Client: The target is a YCII-related domain-containing protein: MKIKMFAGVLICCTTGFYANVAAQEINKNYDEKLAKELHADAYGMKTYVLAILKTGTEKGFSKAKQDSVFSGHMLNIGKLVKDGKLVVAGPMSKNTNNYRGIFILDVPTISEAEELVRTDPAIQAKLLDVELYIWYGSAALKETLKIHSKIEKQSH

The starting design is an 85-residue minibinder: GETLAGLMDPAPAEIAERYLKLFKKLIKMGFPNWYLLYAIGMLLYEFEEDLEEEQAENGENDKEKIEKDAEILKNFMLEALKESQ

In silico complex, binder last:
Amino acid sequence: MKIKMFAGVLICCTTGFYANVAAQEINKNYDEKLAKELHADAYGMKTYVLAILKTGTEKGFSKAKQDSVFSGHMLNIGKLVKDGKLVVAGPMSKNTNNYRGIFILDVPTISEAEELVRTDPAIQAKLLDVELYIWYGSAALKETLKIHSKIEKQSH
Amino acid sequence: GETLAGLMDPAPAEIAERYLKLFKKLIKMGFPNWYLLYAIGMLLYEFEEDLEEEQAENGENDKEKIEKDAEILKNFMLEALKESQ
Repeated sequence: MKIKMFAGVLICCTTGFYANVAAQEINKNYDEKLAKELHADAYGMKTYVLAILKTGTEKGFSKAKQDSVFSGHMLNIGKLVKDGKLVVAGPMSKNTNNYRGIFILDVPTISEAEELVRTDPAIQAKLLDVELYIWYGSAALKETLKIHSKIEKQSH
Repeated sequence: GETLAGLMDPAPAEIAERYLKLFKKLIKMGFPNWYLLYAIGMLLYEFEEDLEEEQAENGENDKEKIEKDAEILKNFMLEALKESQ
């Protein structure tokens, strides 16, 4: 029985540690308080989940039912933004993959994103389908919600 | 002003009126503008699909007409949003 297989693992760990010490750089514009508030990693980034909204499989609803479900879809977006869970929503033009739009969800795991999209009436009704992918992006995305009102010419 | 019925054939105009009515309801629900701009894009996608189906039932395949009609509906939705200011 061979019980001494740890030597290779130890050598790998020490080599990685040595390389990390040699390469650090400090950003003069770094705002530590803001980075912590935004949950940024050392590179100003964080993990999200990208949701790709696709045409769903349900084809039998009346137009009135489809309109009601779409109104519920819009209300669910509002709730997810209010709860800090949705930071980007954008529609797509007609395309050959039937991709209708995207969300960027501010949760770190597919399982949590599944729970969020399950609350959407359009997904519940299968008028939309959804694909979920781990997505690495700027931690600053949430600030776009605050800035948007400053760059739209038409007020509401 | 101009109307959807004045700018489109009757069947496309009837379909467009349904989406414009829905969009006006969304405006009244009090969403921020970028949510409503998201809604315009999602509804235009659906409108174009409905027009493709309508054309197919009539033996037509005129993508330029569908794109023109979608642009007309988009402009009516944008005007409705502007007027709600």

What does the site look like?

Consultant: The binder's first two helices lie against a largely hydrophobic surface that includes target Phe70, Met74, Ile77 and Pro91, bordered by the target's charged Lys63, Asp67, Lys94 and Arg100. All structures and binding outcomes here are computed, not measured.

Client: Does changing binder tyrosine 45 to asparagine leave affinity intact?

Consultant: No, predicted affinity drops sharply. In the second helix, Tyr45 rests against target Ser93, Lys94 and Arg100, whereas the mutant cannot be placed reliably on the target. Asparagine is probably too small to replace the ring's broad surface.

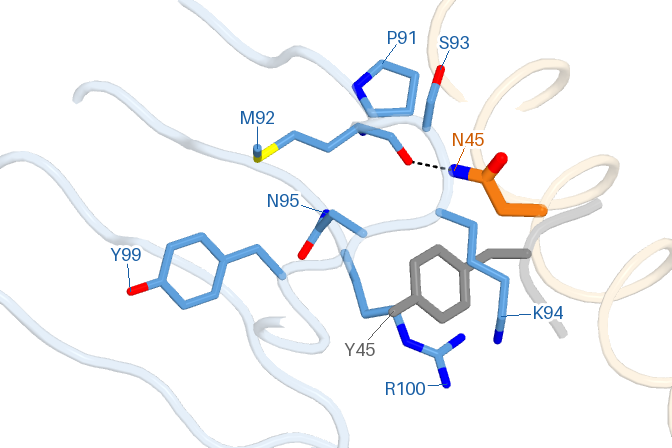
Tyrosine 45 (gray) to asparagine (orange), with target residues including Ser93, Lys94 and Arg100 in blue. These views use one predicted model apiece and draw its polar contacts as dashes; the description keeps to bonds found in a majority of the models.

Client: Is the interaction likely to be reinforced by tyrosine 38 to valine?

Consultant: No, it is predicted to stay much as it is. Tyr38, in the second helix, hydrogen-bonds to target His73 and touches Met74, Ile77, Ala89, Gly90, Pro91 and Phe103. Valine keeps only Ala89, but the binder shifts, and its Met29 backbone gains a hydrogen bond to target Lys82. That rearrangement may compensate. The starting design remains the current lead.

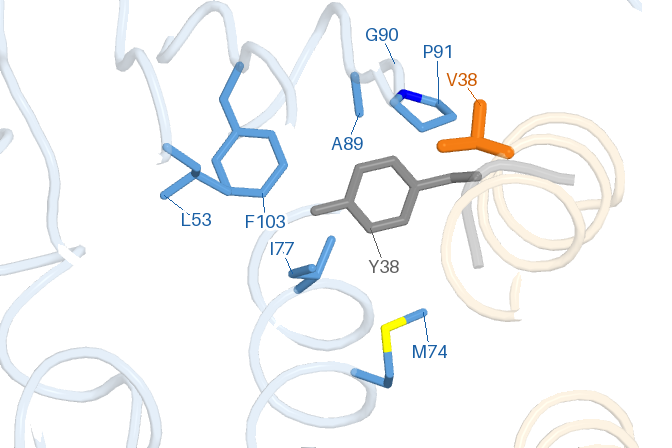
Tyrosine 38 to valine, near target Met74, Ile77, Ala89 and Pro91.

Client: Consider leucine 22 to phenylalanine. Does it raise, lower or preserve binding?

Consultant: It raises predicted binding, and this mutant becomes the current lead. From the first helix, leucine meets target Asp67, while phenylalanine also reaches Phe70. Contact between the two aromatic rings plausibly explains the gain. Elsewhere, binder Tyr45 adds a hydrogen bond to the backbone of target Asn95, though binder Glu46 loses its salt bridge to target Arg100.

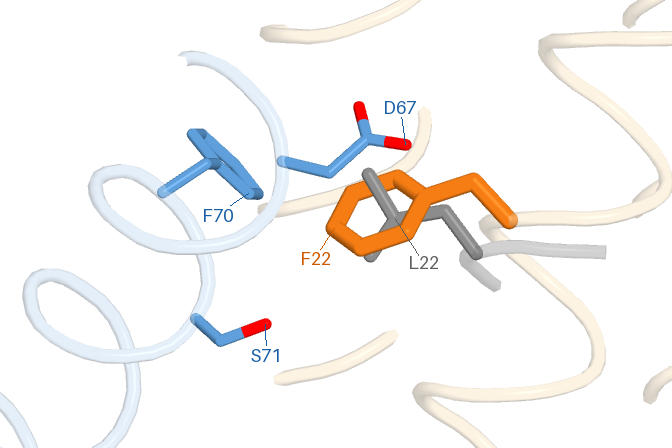
Leucine 22 to phenylalanine, beside target Asp67, Phe70 and Ser71.

Client: Characterise the effect of asparagine 33 to leucine.

Consultant: Neutral: modelled binding is essentially unaltered, so asparagine stays. This position, early in the second helix, trades contact with target His156 for Glu152 and Gln154. The end of the target chain seems to accept either a polar or a hydrophobic neighbour.

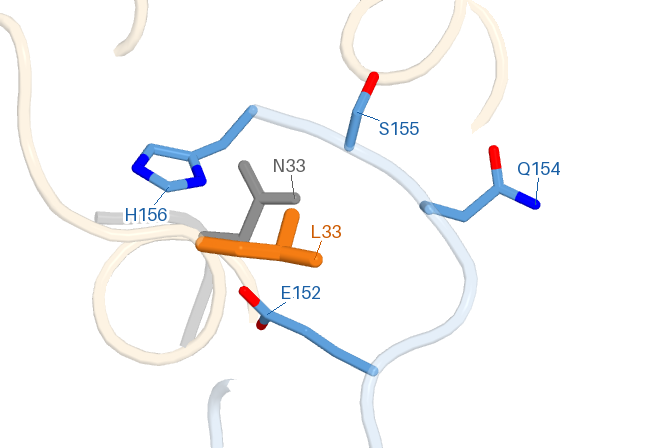
Asparagine 33 to leucine, with target Glu152, Gln154 and His156.

Client: Is a mutant combining alanine 39 to leucine, glutamate 48 to aspartate and glutamate 52 to histidine predicted to improve on the current lead?

Consultant: No, it is a large step backward. All three lie in the second helix. Ala39 sits against target Phe70 and Met74, while leucine retains only Met74. Asp48 gains a salt bridge to target Lys94, but His52 loses the one glutamate makes. Crowding at 39 or the lost charge at 52 could be responsible, but their effects cannot be separated.

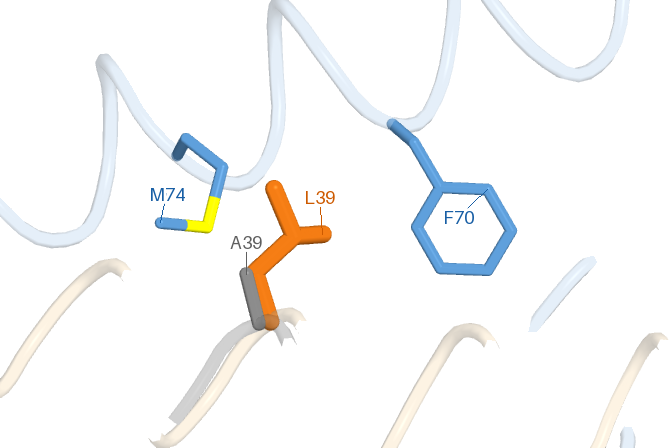
Alanine 39 to leucine, against target Phe70 and Met74.

Client: Does arginine 18 to glycine leave affinity intact?

Consultant: Yes, predicted affinity holds, and the current lead is unchanged. Arg18, in the first helix, forms a salt bridge with target Asp67 but also lies near the positive Lys63. Glycine removes both attraction and repulsion, which may roughly cancel.

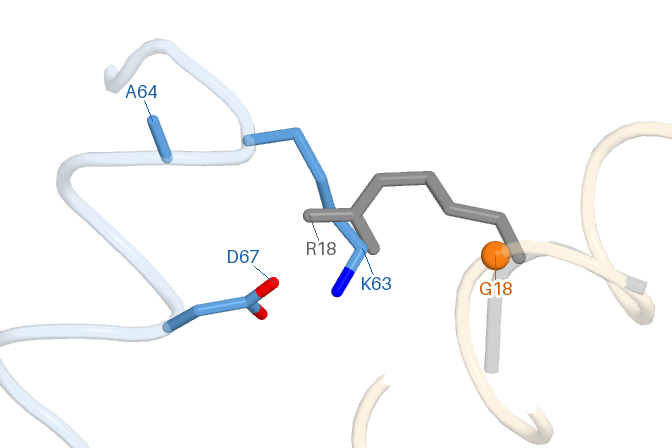
Arginine 18 to glycine, near target Lys63 and Asp67.

Client: Is tyrosine 19 to glutamate likely to reinforce the interaction?

Consultant: No, binding is expected to stay about level, so tyrosine remains. This first-helix residue only grazes target Lys63, whereas glutamate forms a salt bridge with it. Such pairs often add little because both charges are already well solvated by water, which may apply here.

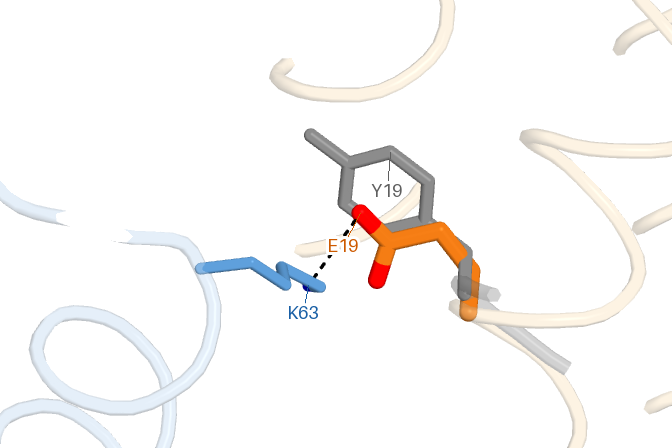
Tyrosine 19 to glutamate, beside target Lys63.

Client: Consider alanine 39 to tyrosine, leucine 43 to isoleucine and glutamate 48 to tryptophan together. Do they raise, lower or preserve binding?

Consultant: They lower predicted binding greatly. In the current lead, Ala39 and Leu43 both touch target Phe70, and binder Glu48 lies against target Lys94. The mutant has no dependable modelled placement. A bulky ring in alanine's small space is a reasonable suspect, though no substitution is isolated.

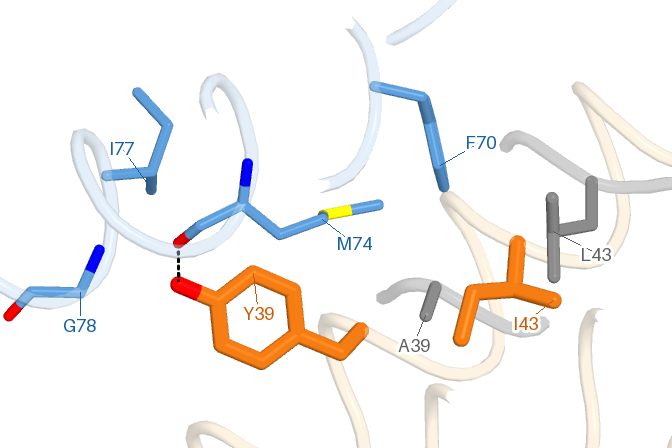
Alanine 39 to tyrosine and leucine 43 to isoleucine, with target Phe70, Met74 and Ile77.

Client: Characterise the combined effect of leucine 43 to isoleucine, tyrosine 45 to lysine and glutamate 46 to glutamine.

Consultant: Unfavourable: computed binding suffers badly. Ile43 and Gln46 both touch target Phe70, but the binder shifts and its Phe22 loses that partner. Lys45 hydrogen-bonds to the backbone of target Met92 and Arg100, yet gives up the ring's packing and brings positive charge near Arg100. Any of these changes may contribute.

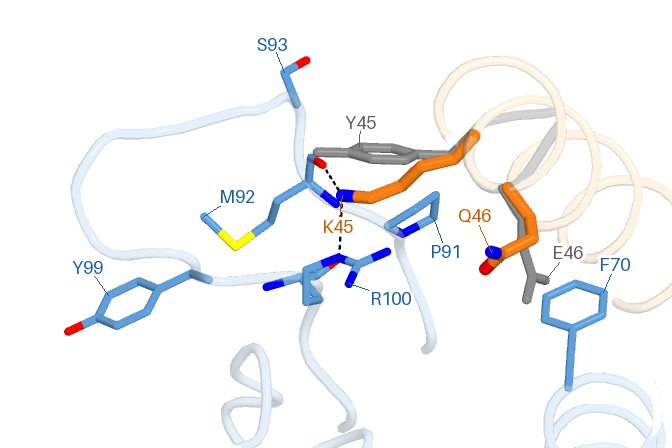
Tyrosine 45 to lysine and glutamate 46 to glutamine, with the old binder overlaid on the new pose, near target Phe70, Met92 and Arg100.

Client: Is the tyrosine 45 to tryptophan mutant predicted to be an improvement?

Consultant: No, it is roughly equal, and tyrosine is kept. Both rings cover target Ser93, Lys94, Asn98, Tyr99 and Arg100. Tryptophan leans on target Asn95 where tyrosine hydrogen-bonds to its backbone, suggesting that a broad aromatic face matters more than the hydroxyl.

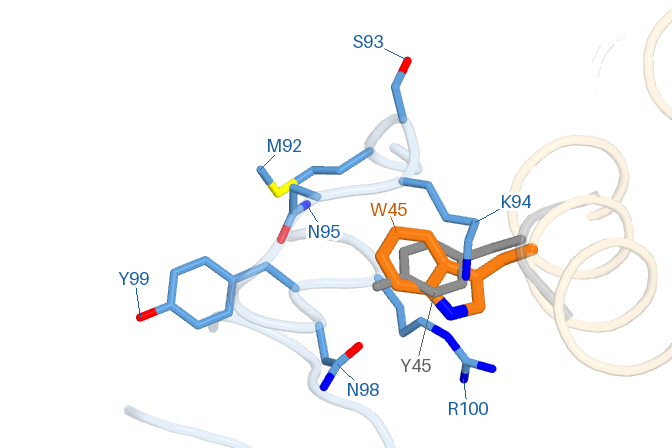
Tyrosine 45 to tryptophan, among target Ser93, Lys94, Asn95 and Arg100.

Client: Does phenylalanine 22 to lysine leave affinity intact?

Consultant: No, predicted affinity drops. Lysine makes a salt bridge with target Asp67 but no longer reaches Phe70. The charge pair apparently does not repay the lost aromatic contact.

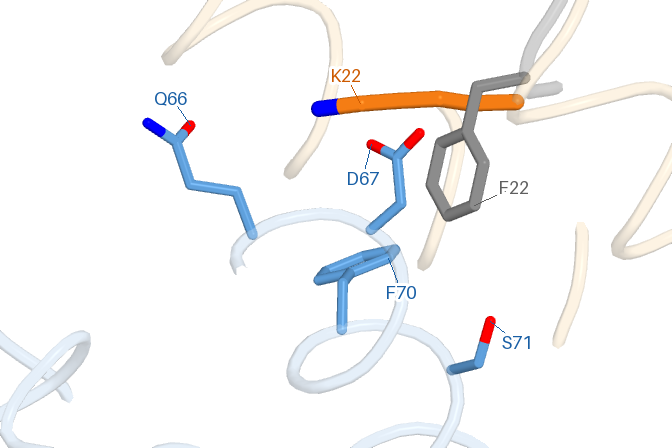
Phenylalanine 22 to lysine, near target Asp67 and Phe70.

Client: Is the interaction likely to be reinforced by tyrosine 38 to methionine?

Consultant: No, it is predicted to be severely undermined. Tyrosine hydrogen-bonds to target His73 and fills the space around Ile77, Ala89 and Pro91, while the mutant yields no trustworthy arrangement. Losing the ring cannot be the whole reason, since valine is tolerated in the starting design. The contacts do not explain the difference.

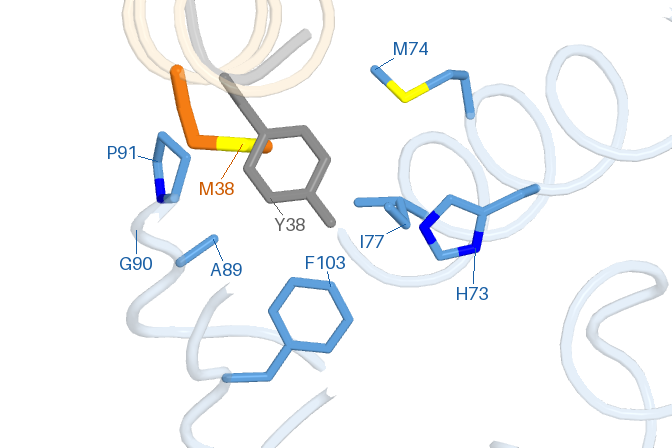
Tyrosine 38 to methionine, with target His73, Ile77, Ala89 and Pro91.

Client: Consider phenylalanine 22 to asparagine. Does binding rise, fall or hold?

Consultant: Predicted binding falls. Asparagine hydrogen-bonds to target Asp67 but loses Phe70, and binder Tyr35 loses contact with target Ile77. As with lysine, a polar link seems a poor exchange for packing between rings.

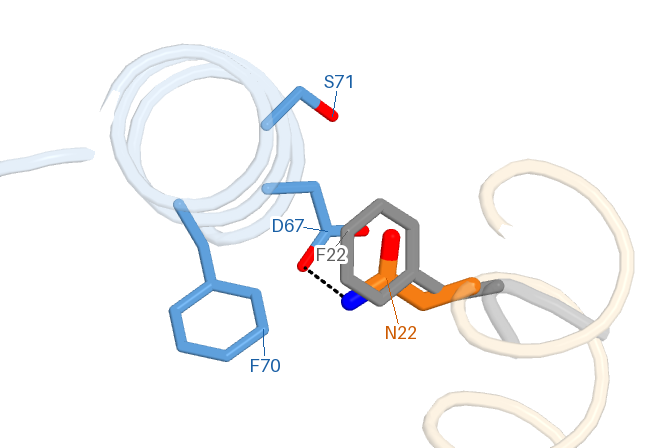
Phenylalanine 22 to asparagine, beside target Asp67, Phe70 and Ser71.

Client: Characterise the joint effect of lysine 25 to serine, glutamate 48 to glutamine and glutamate 49 to aspartate.

Consultant: Favourable: modelled binding improves, and all three enter the current lead. Position 25, in the first helix, has no consistent target contact before or after, and position 48 stays against target Lys94. At 49, glutamate's hydrogen bond to target Thr55 and salt bridge to Arg100 give way to a salt bridge between the shorter aspartate and Lys94. That pairing may help, but the credit belongs to the set.

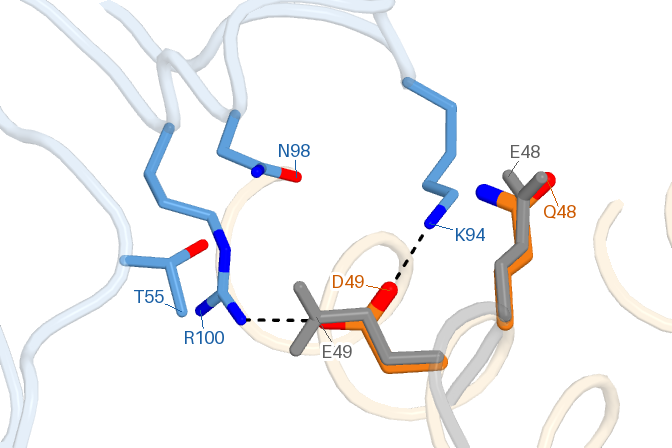
Glutamate 49 to aspartate and glutamate 48 to glutamine, with target Thr55, Lys94 and Arg100.

Client: Is tyrosine 35 to methionine predicted to improve on the current lead?

Consultant: Yes, it is an improvement and is carried forward. In the second helix, tyrosine touches target Ile77, Gly78 and Val81. Methionine keeps the first two and exchanges Val81 for Met74. Its flexible, nonpolar chain may fit this hydrophobic face of the target helix more closely.

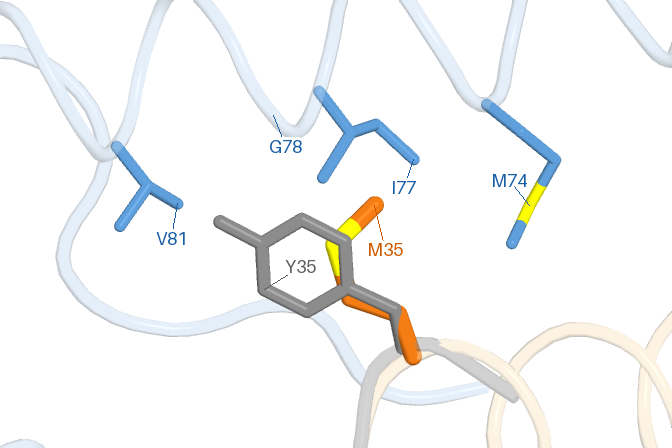
Tyrosine 35 to methionine, against target Met74, Ile77, Gly78 and Val81.

Client: Does glutamine 48 to glutamate leave affinity intact?

Consultant: Yes, computed affinity is intact, and glutamine stays. Either side chain rests against target Lys94. Because restoring the charge changes little, the earlier triple mutant's gain more likely comes from position 25, position 49 or both.

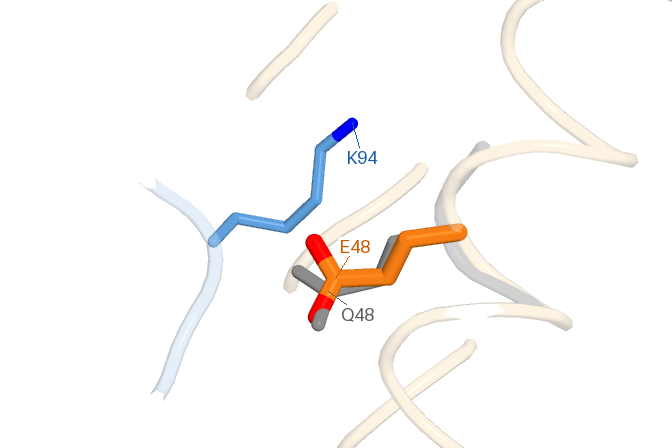
Glutamine 48 to glutamate, beside target Lys94.

Client: Is methionine 35 to valine likely to reinforce the interaction?

Consultant: No, it is expected to weaken it. Valine keeps target Ile77 but loses Met74 and Gly78. Although also hydrophobic, this short, branched side chain probably lacks the reach to span the patch.

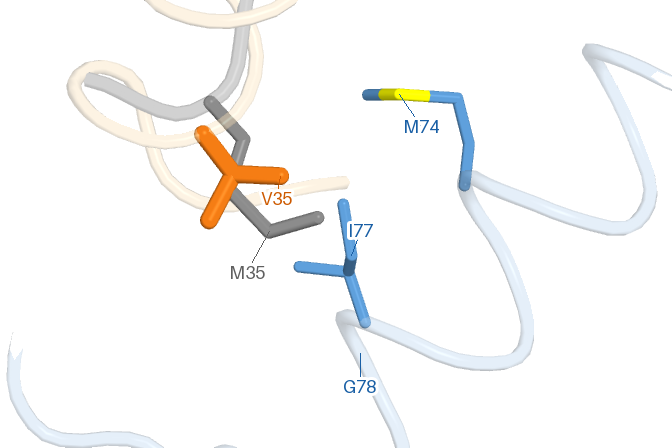
Methionine 35 to valine, near target Met74, Ile77 and Gly78.

Client: Which design ranks best overall?

Consultant: The one carrying leucine 22 to phenylalanine, lysine 25 to serine, tyrosine 35 to methionine, glutamate 48 to glutamine and glutamate 49 to aspartate. It is predicted to bind far better than the starting design, with a confidently modelled interface.

Its sequence is: GETLAGLMDPAPAEIAERYLKFFKSLIKMGFPNWMLLYAIGMLLYEFQDDLEEEQAENGENDKEKIEKDAEILKNFMLEALKESQ

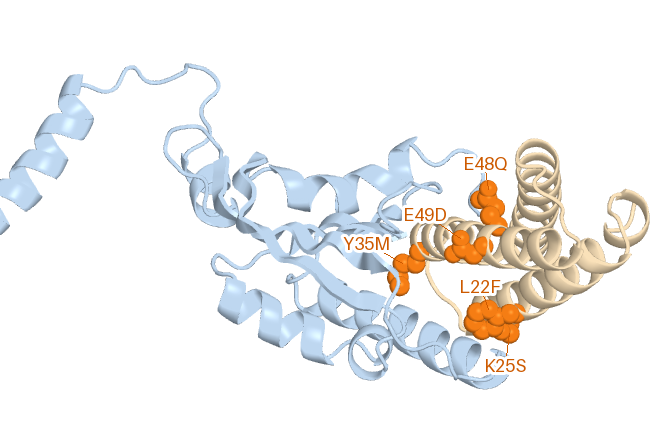
The whole final complex, with the target pale blue, the binder pale orange and side chains that differ from the start as orange spheres.

Client: What does this target want from a binder?

Consultant: The predictions favour hydrophobic coverage of target Phe70, Met74 and Ile77, with an aromatic ring at binder position 22 and a long, flexible nonpolar chain at 35. Binder Leu26, Phe31, Trp34, Met42 and Leu43 extend that surface, though none is varied alone. Position 45 does best with a large aromatic, either tyrosine or tryptophan. Tyrosine is a sound choice at 38, where valine is tolerated with a shifted pose but methionine is not. Keeping Ala39 small looks prudent, although the evidence comes only from combined substitutions.

At the edge, binder Asp49 and Glu52 pair with target Lys94, while the single substitutions at binder positions 18, 19, 33 and 48 make little difference. The predictions argue against shortening Met35 to valine, and against trading the rings at 22 or 45 for polar or charged side chains, even when a new hydrogen bond or salt bridge results.